Biochemist: The target is a Dabb family protein from Microbacteriaceae, possibly a single domain of it, and the binder is a nanobody, numbered sequentially.

Target: MIVHNIAFKLAETDPRVRAEQTAEFARRIRDLGGKVPGLQSISVGTDVGRIADHYDLVLVSHHDSYEDLEAYQAHPLHVEVIEFGKTIVSARACVDYEVA

Starting nanobody: QVQLVESGGGLVQAGGSLRLSCAASGYTDGINWMGWFRQAPGKEREGVAAMVVSTDKALYADSVKGRFTISRDKGKNTVYLQMDSLKPEDTATYYCAAGIRRRGSWLDIHWGQGTQVTVSS

The predicted pose of the binder on its target:
């Protein structure tokens, strides 16, 4: 099983707009749950906001295989979420790891 | 460094069919998936279909399942979108897209110029 982790940092500096963008991005990511083949589960957490240098949100998704992760990432619905993310994200950090 | 060229758009009556083609050239070894997106005036671009190059797995938006078929010519970096049972709601500019694997990024998406599909009632 593959666990896919991505943390995102948004470019916006206005805290109100940044919070709105974070919530919308999280909503779009969560909406993929149950709709995309190869996506076993997905969760999104938003940063608690106490440390200024922290990233804004993290997703964690589970896939039965790396091939399922690739199919998930190529899915048109996922690509739509990526294209939205490109308009607001300034940085990403990604880790994929295997579990039994 | 990847170029995508769409063809096959046009005007068709509702219930009719069209077949779109997209040929990829340039640096094609890094293509992970190829697919189709569409945009109608005043709307956001929406995903239609995609194919994972390594497995030929086909993926579809719910709105086109059973009516549209994505396929690939295995000897070429060309994907096709067969569009059957077309509806006026399918009227849009159709864009070919390719996801390029870069070191650590899946946000590297290349887009074609688009081809117009118009479905008259």
């Amino acid at each position: 099983m593959i666990v896919h982790n991505i943390a995102f940092k948004l470019a916006e500096t206005d805290p109100r707009v940044r919070a709105e963008q974070t919530a919308e991005f999280a909503r779009r990511i969560r909406d993929l749950g149950g709709k995309v083949p190869g996506l076993q589960s997905i969760s999104v957490g938003t940063d608690v906001g106490r440390i200024a240098d922290h990233y804004d949100l993290v997703l964690v998704s589970h896939h039965d295989s790396y091939e399922d992760l690739e199919a998930y990432q190529a899915h048109p619905l996922h690509v739509e979420v990526i294209e939205f993310g490109k308009t607001i994200v300034s940085a990403r950090a990604c880790v994929d790891y295997e579990v039994a | 460094q990847v170029q995508l060229v769409e063809s096959g758009g046009g005007l068709v009556q509702a219930g009719g069919s069209l077949r779109l083609s997209c040929a990829a050239s340039g640096y094609t070894d890094g293509i992970n998936w190829m697919g189709w997106f569409r945009q109608a005036p005043g709307k956001e671009r929406e995903g239609v279909a995609a194919m994972v190059v390594s497995t030929d797995k086909a993926l579809y938006a719910d709105s086109v399942k059973g009516r549209f078929t994505i396929s690939r010519d295995k000897g070429k970096n060309t994907v096709y979108l067969q569009m059957d049972s077309l509806k006026p709601e399918d009227t849009a500019t159709y864009y070919c897209a390719a996801g390029i694997r870069r070191r650590g990024s899946w946000l590297d998406i290349h887009w074609g110029q688009g081809t117009q599909v118009t479905v008259s009632s």

Where is the site?

Structural biologist: Mostly on the target's helical stretch from E67 to K86, rich in acidic residues, with F8 and R92 on strands. The structures and all changes in binding described here are computed, not measured.

Biochemist: What do V52→K in the nanobody's CDR2, with S105→D and L107→D in CDR3, do?

Structural biologist: They are predicted to be advantageous. K52 packs against the target's E70, which valine only grazed, and the binder's Y60 gains a backbone hydrogen bond to H75. D107 keeps the backbone bond to K86 but loses leucine's packing, while D105 gives up a hydrogen bond to R92 and sits near the target's like-charged D96. No substitution can take sole credit, and all carry forward.

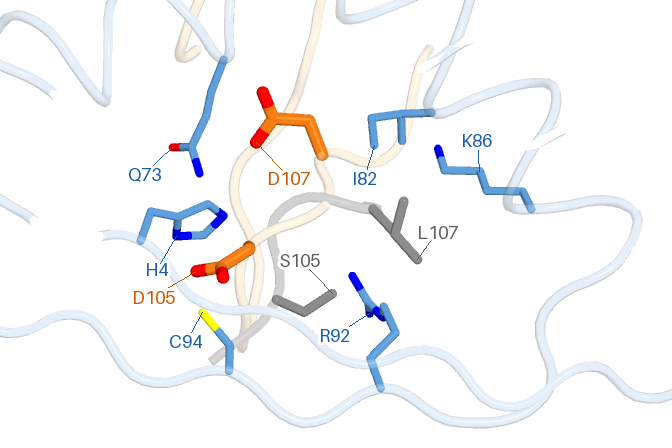
L107→D and S105→D near the target's I82, K86 and R92, with old side chains gray, new ones orange and target residues blue. The close-ups each come from a single predicted structure, whose polar contacts are dashed; the description keeps to bonds found in a majority of the models.

Biochemist: And L59→K, D105→E and I109→F together?

Structural biologist: The calculation strongly disfavors them. Previously the binder's L59 lay against the target's A71, A74 and H75, and I109 against E83. No reliable pose emerges, so contacts cannot identify the cause.

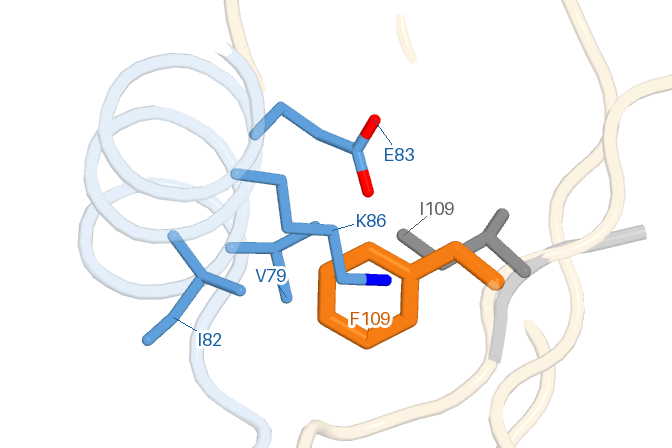
I109→F beside the target's V79, I82, E83 and K86.

Biochemist: How about K52→Q with D107→T?

Structural biologist: That pair is predicted to be very damaging. Q52 shifts from the target's E70 to A71, and T107 loses the backbone bond to K86. Each removes a charge opposite to its former partner's, so either could matter.

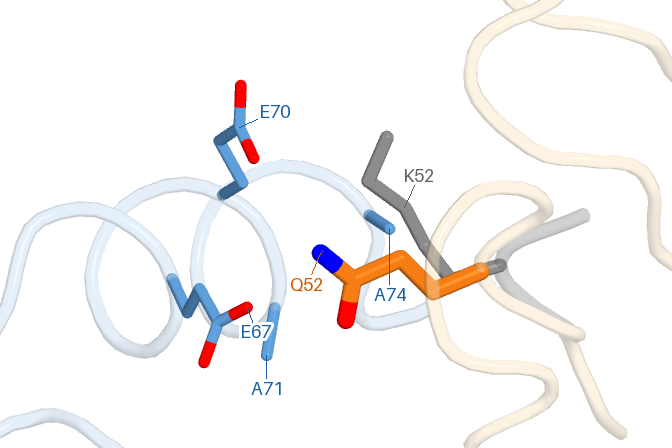
K52→Q near the target's E70 and A71.

Biochemist: What if D107→E is the only substitution?

Structural biologist: It is disfavored by the calculation. The charge and the backbone bond to the target's K86 both remain, so the contacts leave this unexplained.

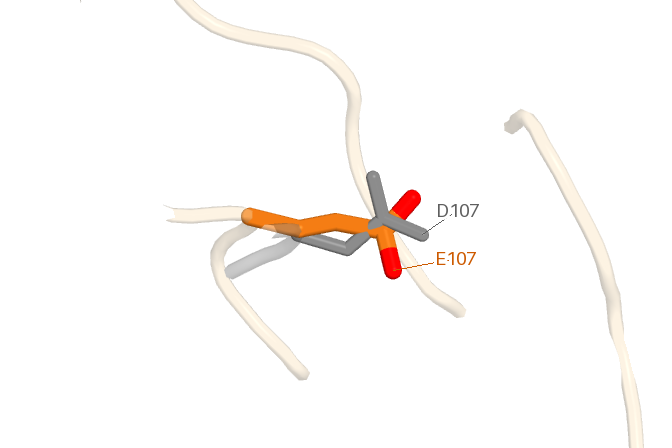
D107→E, with no target residue close enough to draw.

Biochemist: What does L59→F do in CDR2?

Structural biologist: It is predicted to be severely damaging. The ring reaches the target's P76 but leaves A74, while the binder's K57 loses A71 and Y60 loses its bond to H75. The extra bulk probably displaces these neighbors.

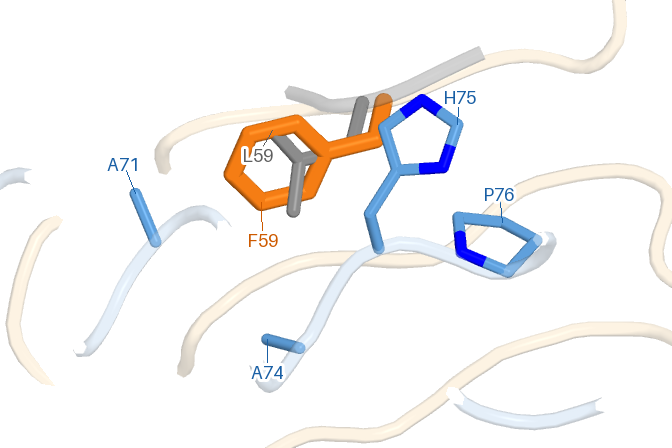
L59→F against the target's A71, A74, H75 and P76.

Biochemist: And K52→R with I109→Y?

Structural biologist: This design is heavily disfavored. Both substitutions enlarge side chains that rested on the target, at E70 and E83 respectively, but without a trustworthy pose, crowding is only a guess.

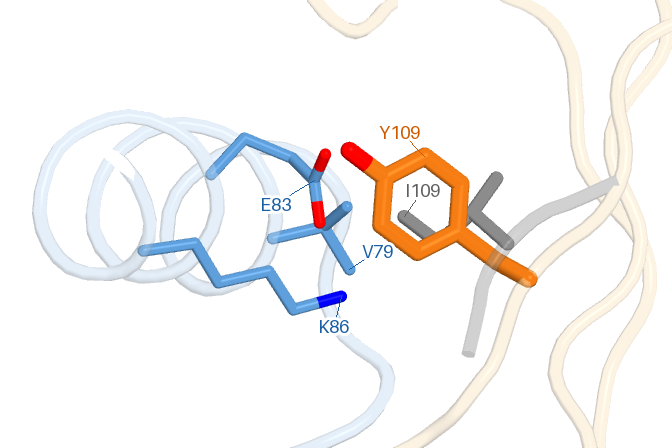
I109→Y near the target's V79, E83 and K86, with the variant laid onto the earlier design's pose.

Biochemist: What about W33→L in CDR1, with D105→G and I109→V?

Structural biologist: The combination is predicted to be very damaging. Tryptophan covered the target's A74 and V79, whereas leucine reaches only A74. G105 skims R92, and V109 still meets E83. Lost hydrophobic cover is a plausible cause, though not an isolated one.

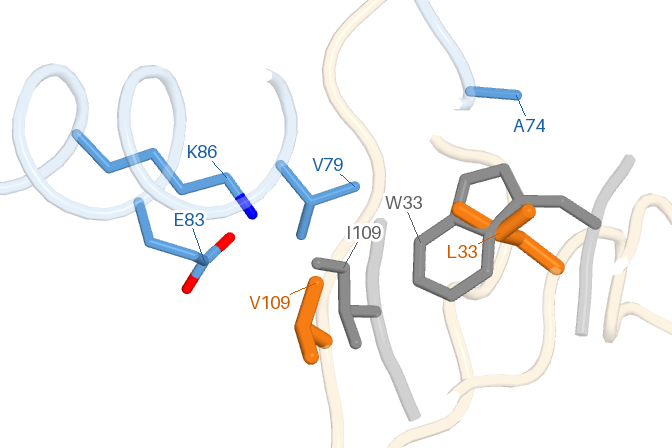
I109→V and W33→L near the target's A74, V79, E83 and K86.

Biochemist: Suppose the reversion K52→V comes with G104→A?

Structural biologist: The calculation disfavors that. Valine gives up the packing on the target's E70, and A104 adds only a faint touch on R92. This hints that lysine is useful, though the alanine may contribute to the loss.

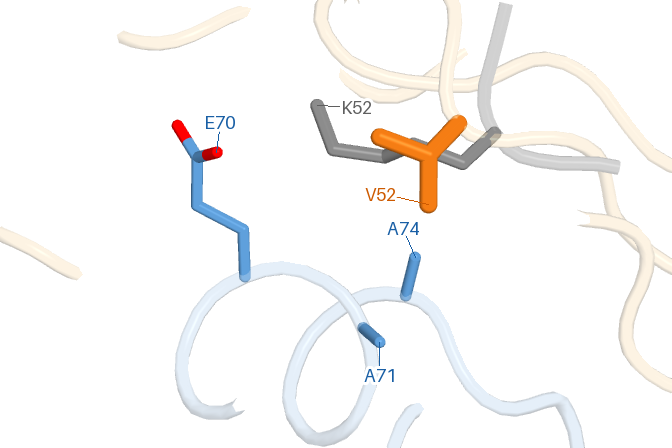
K52→V beside the target's E70, A71 and A74.

Biochemist: How do K57→R and I109→V fare?

Structural biologist: They are favored by the calculation, and both join the best design so far. R57 still packs on the target's A71 and adds a salt bridge to D68, while V109 keeps the contact with E83. The bridge is the likelier explanation, but the substitutions come together.

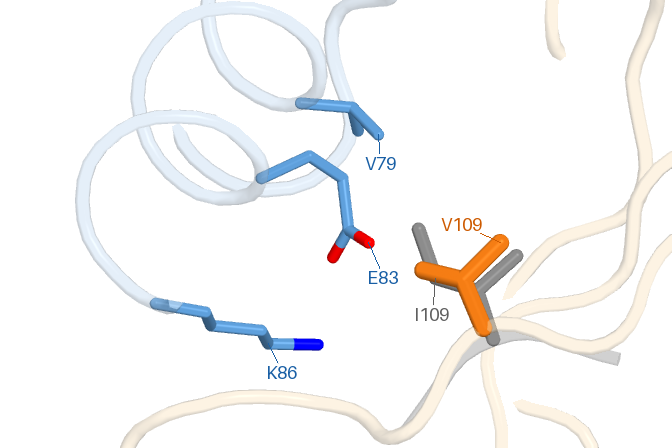
I109→V near the target's V79, E83 and K86.

Biochemist: And T55→Q in CDR2?

Structural biologist: It is predicted to be advantageous, and it is kept. Threonine hardly reached the target's E67; the longer glutamine packs against it and hydrogen-bonds to its backbone. In the framework, R45 gains a salt bridge to the target's E80 and F37 packs there too, while G47 loses its backbone bond. Added reach probably helps.

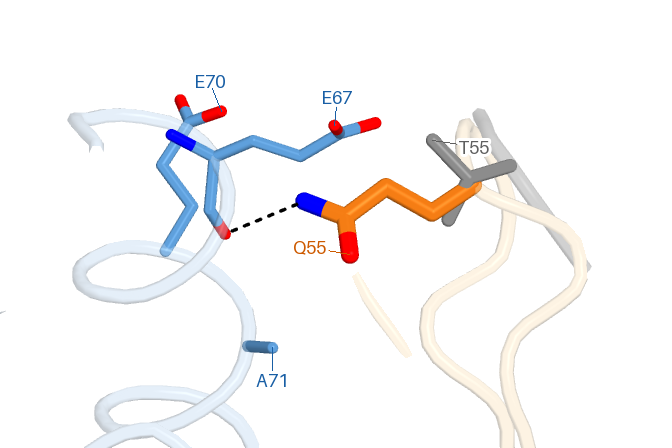
T55→Q near the target's E67, E70 and A71.

Biochemist: What happens with D105→G and W106→I in CDR3?

Structural biologist: The pair is predicted to be damaging. In the best design so far, W106 nestles among the target's F8, I82, G85, K86, V89 and R92; isoleucine retains only R92. Position 105 had little contact to lose, so I suspect the missing ring, although the binder's R45 also loses its bridge.

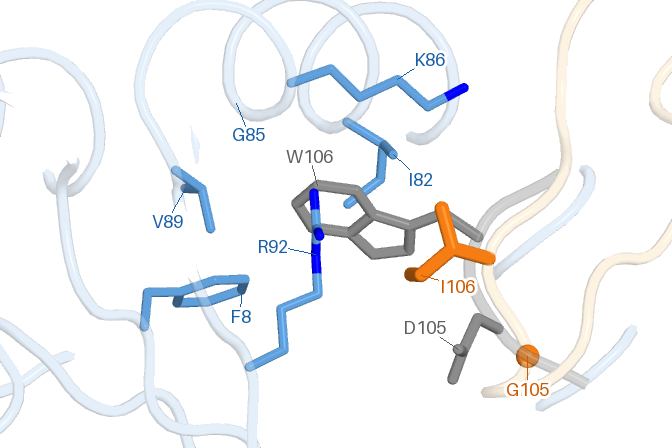
W106→I and D105→G near the target's F8, I82, K86, V89 and R92.

Biochemist: What does L59→V give?

Structural biologist: A design the calculation disfavors. Valine touches the target's H75 and P76 but leaves A71 and A74, suggesting it is too short to stand in for leucine.

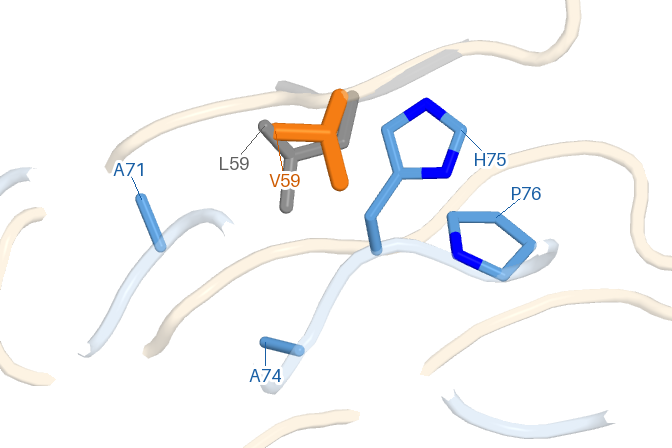
L59→V beside the target's A71, A74, H75 and P76.

Biochemist: And L59→F paired with V109→T?

Structural biologist: Together they are predicted to be damaging. T109 adds hydrogen bonds to the target's E83 and K86, but F59 again abandons A74, now for P37 and P76, and the binder's Y60 loses its bond to H75. Threonine's own effect remains unknown.

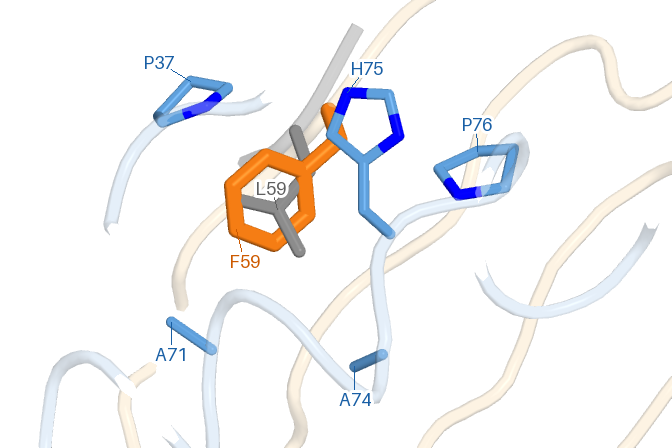
L59→F among the target's P37, A71, A74, H75 and P76.

Biochemist: How does V109→K fare beside the target's acidic E83?

Structural biologist: It is strongly disfavored. Lysine packs on V79 and E83 without forming a salt bridge, and the binder's E44 loses its bridge to the target's R28. The long side chain may shift the framework's seating.

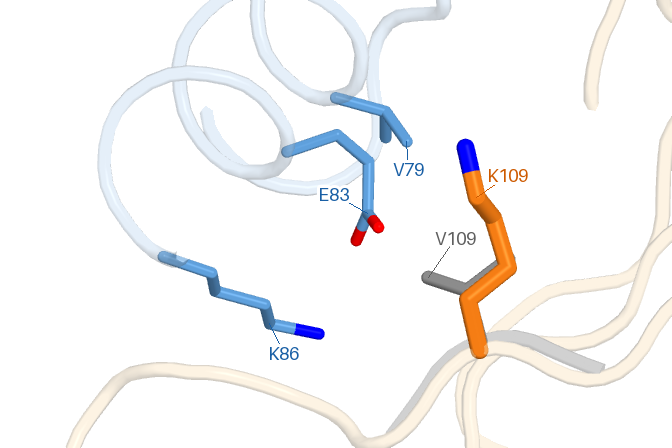
V109→K near the target's V79, E83 and K86.

Biochemist: What about R101→Q in CDR3?

Structural biologist: It is predicted to be tolerated, with essentially no change, and is not adopted. The starting design's bridge from R101 to the target's E70 is already gone. Arginine merely brushes Q73 and glutamine makes no lasting contact, so little seems at stake.

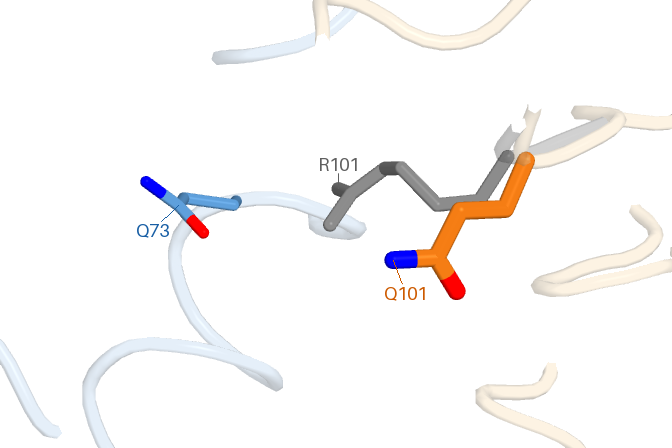
R101→Q near the target's Q73.

Biochemist: And L59→F alone, now that R57, Q55 and V109 are present?

Structural biologist: The calculation again disfavors it strongly. The ring trades the target's A74 for P37 and P76, and the binder's F37 loses its packing on P76 and E80. Touching more residues apparently does not mean fitting better.

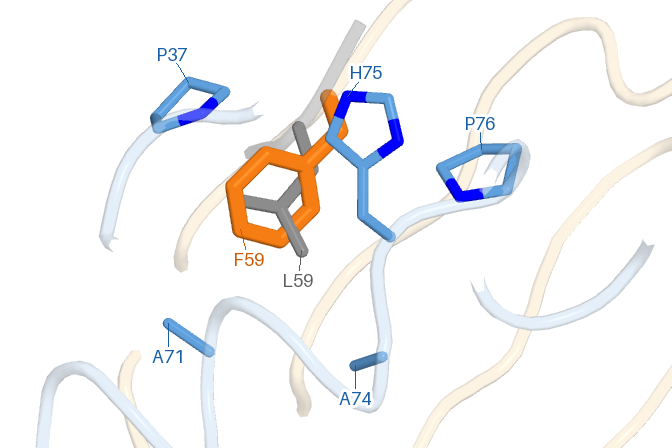
L59→F with the target's P37, A71, A74, H75 and P76.

Biochemist: What do R57→N and W106→I do?

Structural biologist: They are predicted to be highly damaging. Asparagine loses the bridge to the target's D68 and scarcely meets A71, while isoleucine keeps only I82 and R92 from the tryptophan's pocket. Both losses probably count.

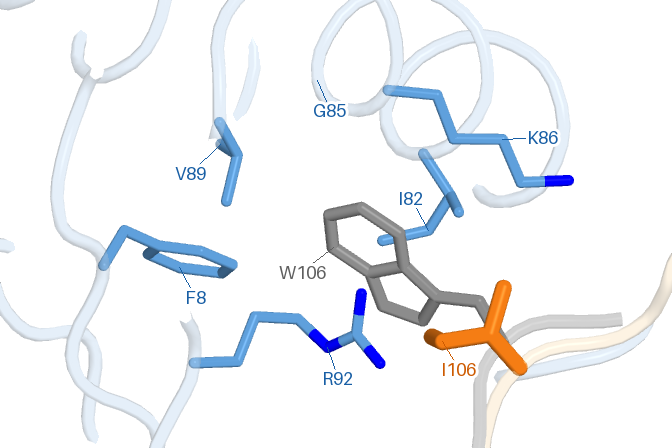
W106→I near the target's F8, I82, K86, V89 and R92.

Biochemist: And K52→I?

Structural biologist: It is disfavored. Lysine lay against the target's E70 and A74; isoleucine keeps A74 but swaps E70 for A71. The binder's Q55 gains a hydrogen bond to E70, yet that acidic residue seems better served by lysine's length and charge.

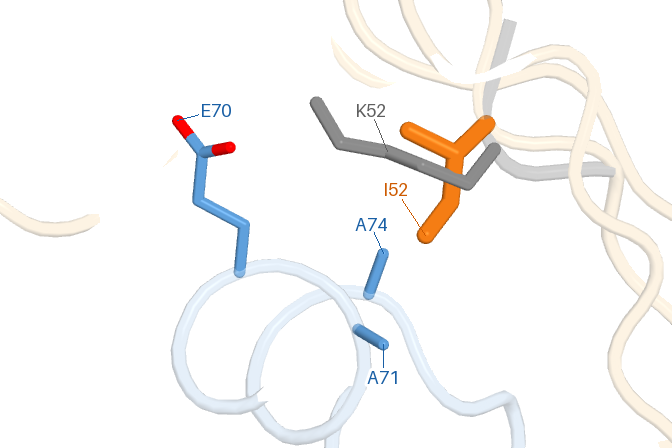
K52→I beside the target's E70, A71 and A74.

Biochemist: Which design is best overall?

Structural biologist: The one combining V52→K, T55→Q, K57→R, S105→D, L107→D and I109→V. The calculation favors it greatly over the start and models its interface with confidence.

Its sequence: QVQLVESGGGLVQAGGSLRLSCAASGYTDGINWMGWFRQAPGKEREGVAAMKVSQDRALYADSVKGRFTISRDKGKNTVYLQMDSLKPEDTATYYCAAGIRRRGDWDDVHWGQGTQVTVSS

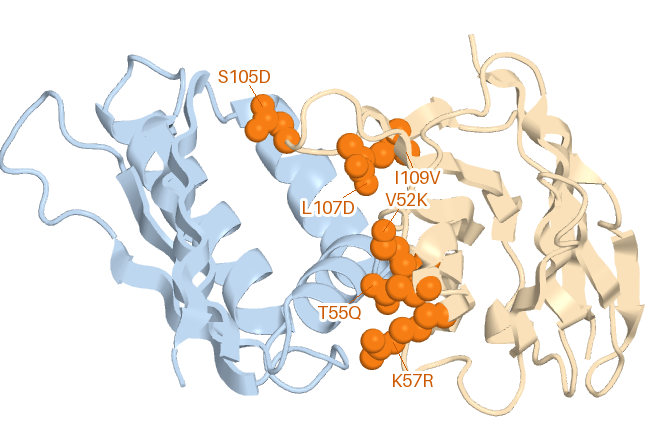
The whole final complex, with the target pale blue, the binder pale orange and side chains that differ from the start as orange spheres.

Biochemist: So what does this target want from a binder?

Structural biologist: The predictions favor long polar or basic side chains facing the acidic end of the target's helical stretch: K52 on E70, Q55 on E67 and R57 bridging D68. They favor leucine at 59 over A71, A74 and H75, and designs retaining W33 over A74 and V79 and W106 in the pocket by F8 and I82. In the framework, F37 rests on P76 and V79, while E44 and R45 pair with the target's R28 and E80. Aspartate is preferred to glutamate at 107, by K86, and a compact side chain such as valine suits 109, by E83.

They argue against phenylalanine or valine at 59, isoleucine at 52 and lysine at 109 and, less certainly because other substitutions came along, against aromatic rings at 109 or shrinking either of those tryptophans.